Scientist: The target is HybE, a [NiFe]-hydrogenase assembly chaperone from Burkholderiales: MSLVAARVLALEAAFRRIAATRMAGLPLLQPGLAVQAVGFEPEPEDAGLAWGVLITPWFMNLLRLPLMAENAQRLPEPGVAADWTVGGHAVGCLGAEETLLGPGPLARYALCSLHSPMHHFADQVSALAAAHEVLQLLRPAAAQPLSTAAPVGAPPPSRRGFLFGRGQSPGTP

The starting minibinder is: MREEKIKKIKEVLEKIIELLEKKNPDIKPSILFDKDNGEFYLVFDLDDGTFLPIIGVPIDDFDEDDFL

Structure prediction before any mutation:
């Protein structure tokens, strides 16, 4: 079993336990969905980290996982945002920590939110299709440089809107 | 308009927190604002060292209908 596969198994086990305990019975859950890790592979520029998509009944996130304890120091501290470029897209990430993922530094991870909540997905098949679309967009073989930068002083591009073609609301709230 | 989105995001997250606390009184979620990415998070910050974001809401992509 590869290091990536071992970390993915730990990830799924941790979030399945969270779904059955901390999140159980909460109204923000989409009950037709299950925890599933999708497309995890080593980062092209940092092979000590794996990245992919995690589907849960309450979110879909890009995740960054350390393969070994020493790799956790490459991640931002829990609650701290950092720059992250993947497939030519400036998506950013937020540091997090979940003790169910593993001992000490193996509990560390980072995330970029893609969907939350998940009620607009009718089933696992539709959530998987969305996860694969994001991975296809972000994979290095299909990646393109960002074409036009946002205007100077503009807030960072939204990860949800950018990745899913959703525009910002013009004019009225 | 951005201030109106921020106000609505906070209202939505506070309603979710209220529901979470009623269902699970031992869980006390909090709100984190990531100013660098313009995103609000609903977070479980637990005594065992866990810092778990459960909902992320980018200001620029906020759509109240997603929370209906």
């Amino acid at each position: 079993m590869s290091l990536v596969a071992a970390r993915v198994l730990a990830l799924e086990a941790a979030f399945r336990r969270i779904a059955a305990t901390r999140m159980a019975g909460l109204p923000l859950l989409q009950p037709g969905l299950a925890v599933q890790a999708v497309g995890f592979e080593p980062e092209p520029e940092d092979a000590g980290l794996a990245w992919g998509v995690l589907i849960t009944p309450w979110f879909m996130n890009l995740l960054r996982l350390p393969l070994m304890a020493e790799n956790a120091q490459r991640l931002p501290e829990p609650g701290v945002a950092a720059d992250w470029t993947v497939g030519g897209h400036a998506v950013g990430c937020l540091g997090a920590e979940e003790t169910l993922l593993g001992p000490g530094p193996l509990a560390r991870y980072a995330l970029c939110s893609l969907h939350s909540p998940m009620h607009h997905f009718a089933d696992q098949v539709s959530a998987l299709a969305a996860a694969h679309e994001v991975l296809q967009l972000l994979r290095p073989a299909a990646a393109q440089p960002l074409s036009t930068a946002a205007p100077v002083g503009a807030p960072p591009p939204s990860r949800r809107g950018f990745l899913f073609g959703r525009g910002q609301s013009p004019g009225t709230p | 308009m951005r201030e109106e989105k921020i106000k609505k995001i906070k209202e939505v997250l506070e309603k979710i927190i209220e529901l979470l606390e009623k269902k699970n009184p031992d869980i006390k979620p909090s709100i984190l604002f990531d100013k660098d990415n313009g995103e609000f998070y609903l977070v479980f910050d637990l005594d065992d060292g866990t810092f778990l974001p459960i909902i992320g809401v980018p200001i620029d992509d906020f759509d109240e209908d997603d929370f209906l």

All structures and binding outcomes here are computed predictions, not measurements.

Binder T50, in strand 3, rests against target E98 and hydrogen-bonds to T99. Does the T50D variant show enhanced predicted affinity over the starting design?

Colleague: No, diminished. The aspartate still bonds to target T99 and adds a salt bridge with R22, but it puts negative charge beside E98, and binder D48 loses its bond to T99. Repulsion probably outweighs the gain.

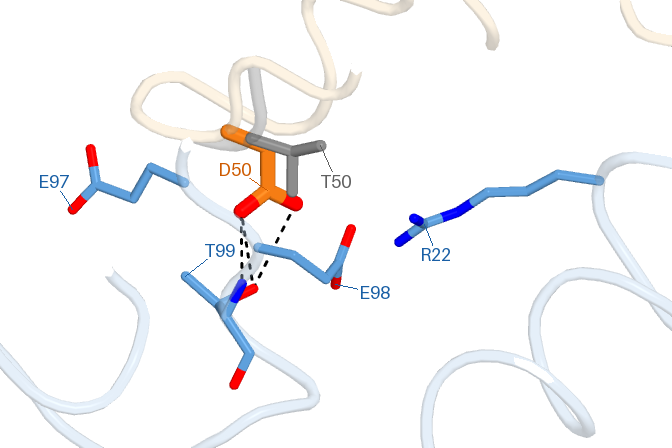
T50D near target R22, E98 and T99, with the old side chain gray, the new one orange and target residues blue. Throughout, dashed lines are the polar contacts of just the one model drawn; the text counts only contacts that most of the models share.

Scientist: Binder M1 has no stable target contact, while E39 in strand 2 forms a salt bridge with target R159. Do M1W and E39Q make a better or a worse binder?

Colleague: A worse one, as modelled. W1 stays unengaged, Q39 only grazes target S113, and binder Y41 and D61 lose hydrogen bonds around target R159. The missing charge is the likelier cause, though it isn't isolated.

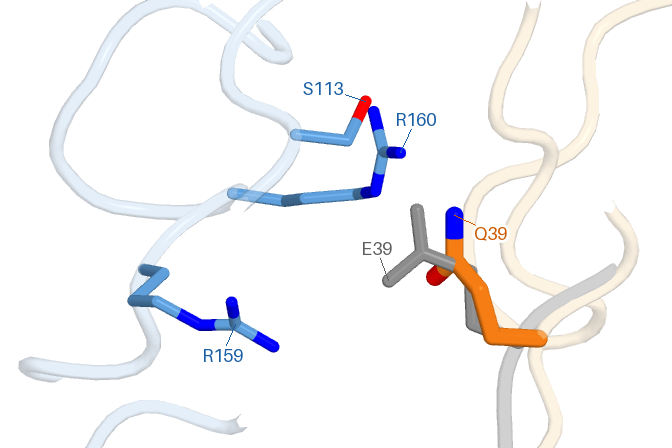
E39Q with target S113, R159 and R160.

Scientist: Binder loop residue D36 has no lasting partner, and T50 meets target E98 and T99. Is D36K with T50S a gain-of-affinity pair?

Colleague: Yes, predicted affinity improves, and both enter the baseline. K36 lies along target A81, A82 and D83, forming a salt bridge with D83. S50 keeps the T99 bond and adds one to its backbone without bringing charge. Either mutation could be responsible.

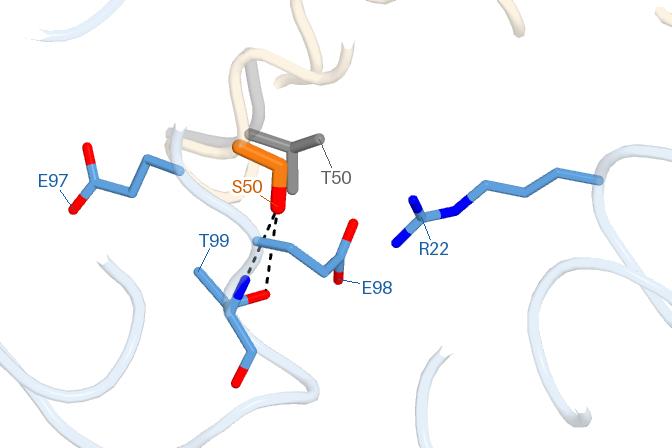
T50S with target R22, E98 and T99.

Scientist: In the binder's loops, D48 bonds to target T99 near E98, while D61 bonds to target S158 and touches R160. Choose one label for D48N with D61E: beneficial, detrimental or neutral.

Colleague: Detrimental, by prediction. N48 keeps the T99 bond and removes a like charge near E98, while E61 trades S158 for the backbone of target G161. These contacts don't readily explain the loss.

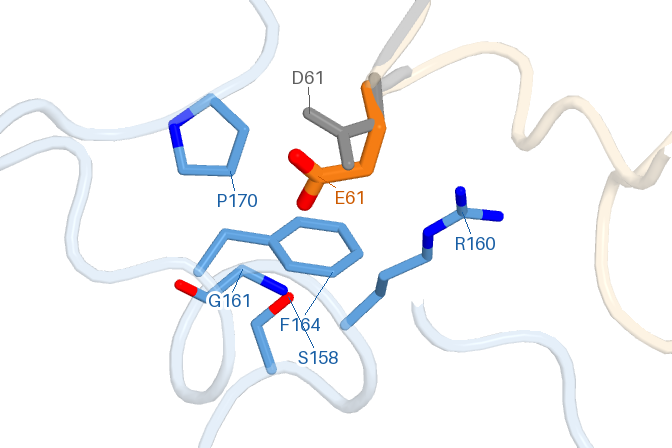
D61E with target S158, R160 and G161.

Scientist: Binder L20, in helix 1, leans on target L26. What happens to binding with L20V?

Colleague: It is predicted to improve, so V20 joins the baseline. The smaller hydrophobe still reaches L26, and binder I55 gains contact with target W58. The surfaces may settle together better, but that is an inference.

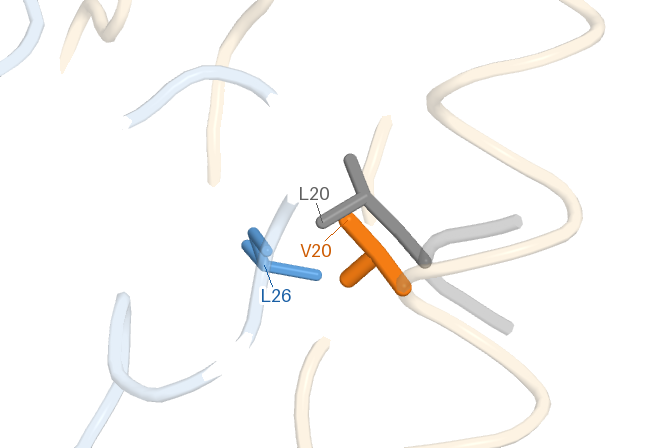
L20V with target L26.

Scientist: Binder V20 touches target L26, and P53 in strand 3 nestles against target L94, A96 and L111. Does V20E with P53Y enhance predicted affinity over the baseline?

Colleague: No, it is greatly diminished. E20 only brushes target R22 and L26. Y53 reaches target F59, L111 and S113 but leaves L94 and A96, and binder L32 loses its packing. Charge beside a leucine and bulk in a snug site could both hurt.

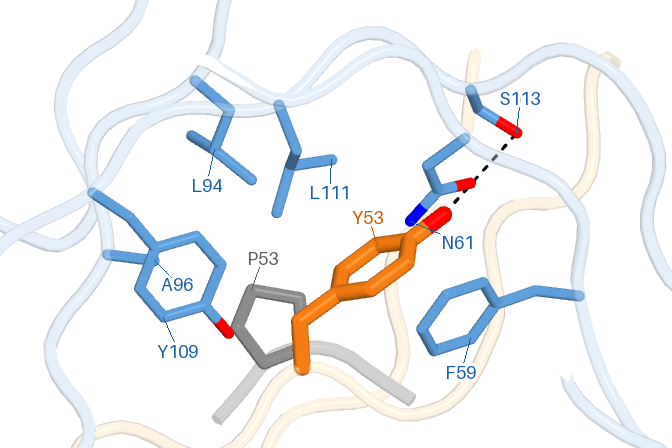
P53Y with target F59, L94, A96, L111 and S113.

Scientist: Binder F51, in strand 3, covers target P78 and G79 and pairs backbones with E97. Is F51S a gain-of-affinity mutation?

Colleague: No, it reduces computed affinity. The backbone bond survives, but the P78 and G79 contacts vanish. Serine is probably too small and polar to replace the ring.

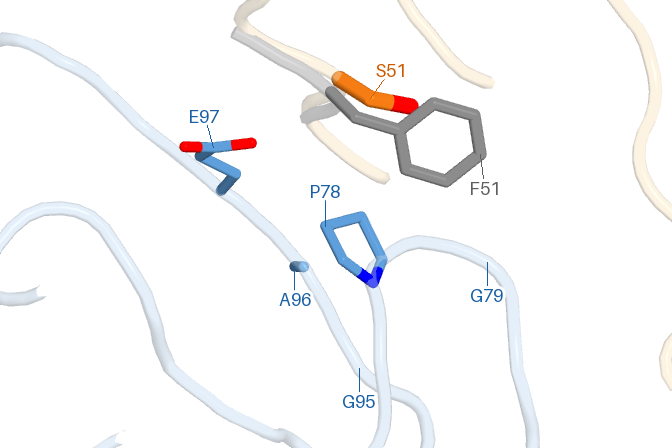
F51S with target P78, G79 and E97.

Scientist: Binder D61 now just rests on target R160. Is D61E alone beneficial, detrimental or neutral?

Colleague: Neutral in the prediction, so D61 stays. The longer side chain touches target F162 and bonds to its backbone. This points to D48N in the earlier paired loss, although the baseline has since changed.

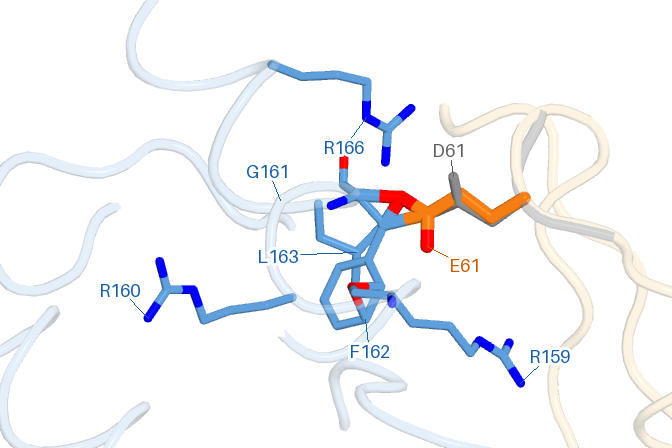
D61E with target R160, G161 and F162.

Scientist: Binder loop residue D66 sits against target P117. What happens to binding with D66K?

Colleague: It is expected to stay level, and the mutation isn't kept. Lysine also touches P117, suggesting that this contact is indifferent to charge.

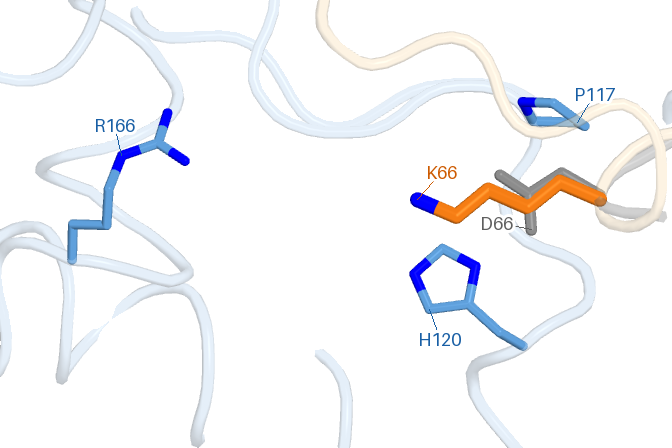
D66K with target P117, H120 and R166.

Scientist: Binder E11, in helix 1, has no stable contact, and loop residue N37 skims target A81. Does E11K with N37H enhance predicted affinity?

Colleague: No, it is comparable, and the baseline stands. K11 finds no partner. H37 bonds to target D83 and touches G92, but binder K36 loses its packing there, so the changes may cancel.

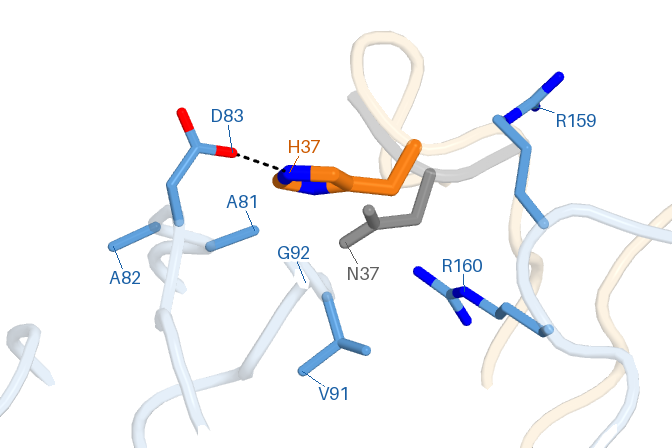
N37H with target A81, D83 and G92.

Scientist: Binder L46, in strand 2, lies against target R22. Does L46G make a better or a worse binder?

Colleague: Neither; modelled binding is comparable, and L46 stays. Glycine gives up the contact, which suggests that it contributes little.

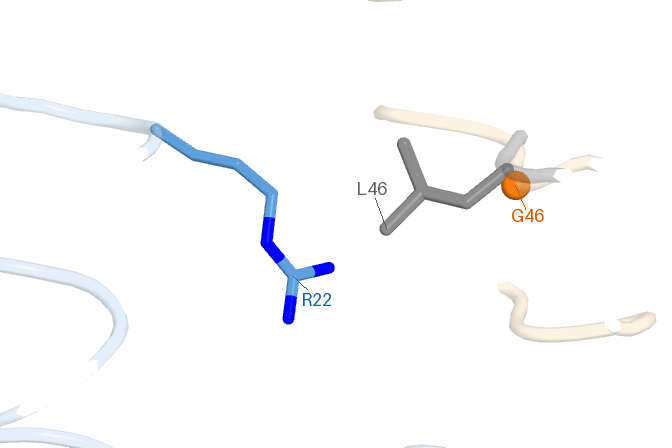
L46G with target R22.

Scientist: Binder D34, in strand 1, grazes target A81, while F51 meets target P78, G79 and E97. Is D34F with F51T a gain-of-affinity pair?

Colleague: No, predicted affinity falls sharply, and the binder can't be placed reliably enough to read contacts. Harm from losing the ring would fit F51S, but D34F may contribute.

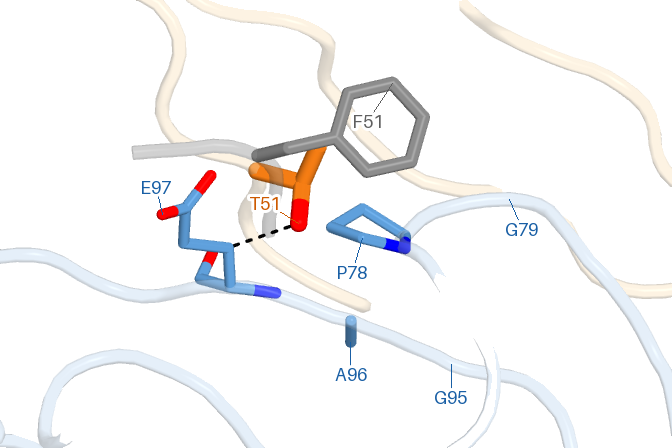
F51T with target P78, G79 and E97.

Scientist: Binder L42, in strand 2, hardly reaches target L28, and D48 bonds to target T99. Choose a label for L42F with D48E: beneficial, detrimental or neutral.

Colleague: Detrimental, as computed. F42 settles against L28, but E48 disengages and binder S50 loses contact with target E98 and the T99 backbone. Glutamate may be too long for this loop, though F42 could share the blame.

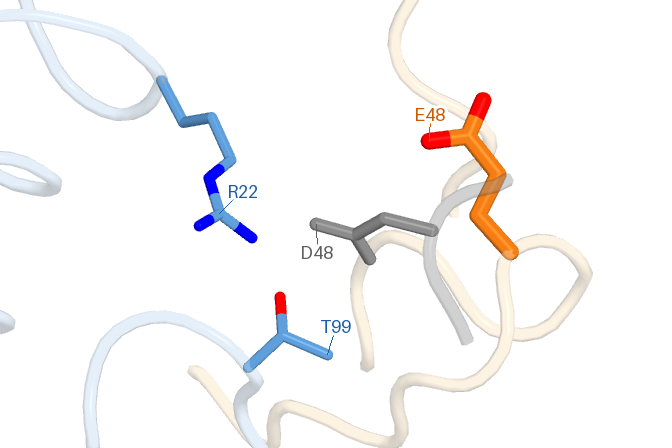
D48E with target R22 and T99.

Scientist: Binder P58, in strand 3, has no persistent contact in the baseline. What happens to binding with P58W?

Colleague: Predicted binding stays level, so proline remains. The tryptophan lies against target R160 while binder K36 loses packing on target D83, apparently bringing no net gain.

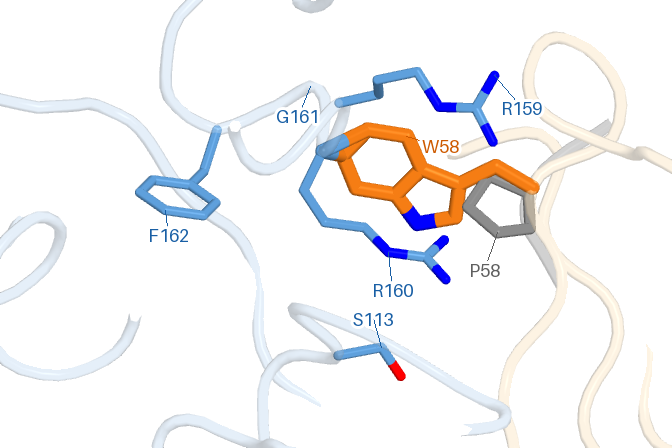
P58W with target R159 and R160.

Scientist: Binder K23, in helix 1, touches target G25, and F44 in strand 2 covers target R22 and M23. Does K23N with F44A enhance predicted affinity?

Colleague: No, it is comparable, and neither is kept. A44 loses both contacts, but N23 bonds to the backbone of target A24 and touches L26, while binder D48 gains a salt bridge with target R22. New polar contacts may offset the lost packing.

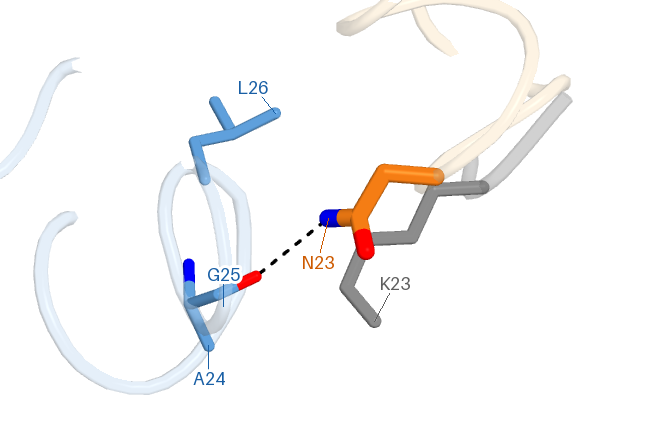
K23N with target A24, G25 and L26.

Scientist: Back at the binder's unengaged P58, does P58Y make a better or a worse binder?

Colleague: Neither, by prediction, so the baseline holds. Tyrosine merely brushes target R159. As with tryptophan, an aromatic ring seems to add little here.

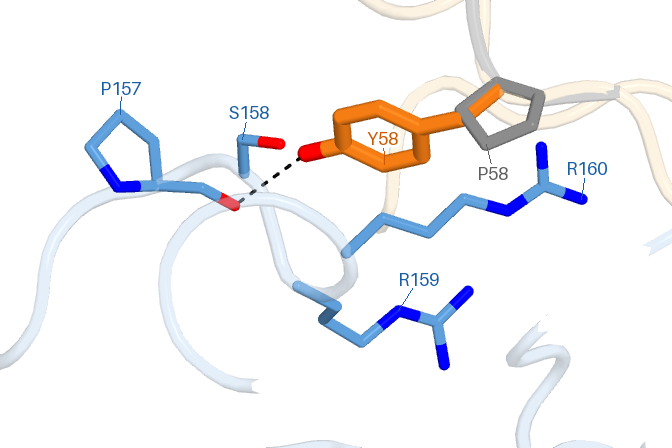
P58Y with target R159 and R160.

Scientist: Binder D34 skims target A81, and loop residue F67 rests on target P117. Is D34T with F67W a gain-of-affinity pair?

Colleague: No, it reduces modelled affinity. T34 packs against A81 and W67 spans target S116 and P117, but binder G56 loses its backbone bond to S116. The larger ring may displace that bond, though neither mutation appears alone.

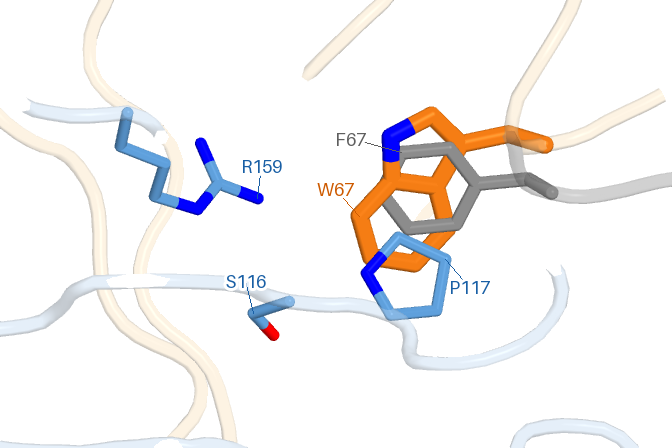
F67W with target S116 and P117.

Scientist: Which design is best overall?

Colleague: The one carrying D36K, T50S and L20V, which has a confidently modelled interface and far better predicted binding than the start: MREEKIKKIKEVLEKIIELVEKKNPDIKPSILFDKKNGEFYLVFDLDDGSFLPIIGVPIDDFDEDDFL

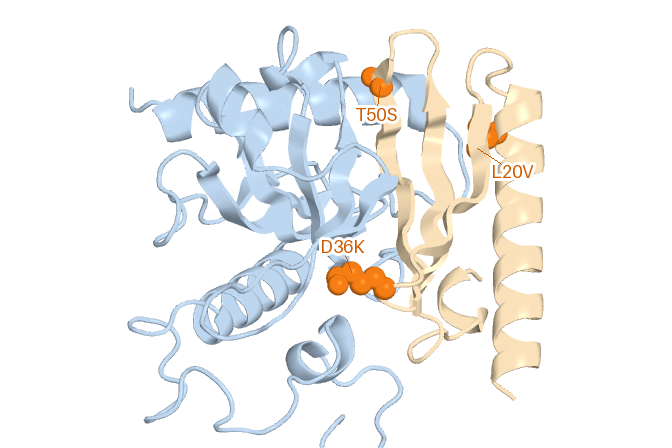
The final complex, with the target pale blue, the binder pale orange and side chains that differ from the start as orange spheres.

Scientist: What does this target want from a binder?

Colleague: The predictions favor a largely hydrophobic strand 3, held by backbone bonds to target E97 and S116. Along it, binder F51 lays a ring over target P78 and G79, L52 meets target F15 and I18, and compact P53 fits target L94, A96 and L111.

Around that strand, they favor a small hydrophobe at binder position 20 and a small, uncharged hydroxyl side chain at 50, with aspartate retained at 48. Complementary charges also appear useful, with lysine at 36 facing target D83 and glutamate at 39 facing target R159, though the evidence for 36, 39, 48 and serine at 50 comes from paired mutations. Binder positions 46, 58, 61 and 66 tolerate the changes tried.

The predictions argue against negative charge at 50 or losing the ring at 51 and, less certainly, against charge at 20 or extra bulk at 53 and 67.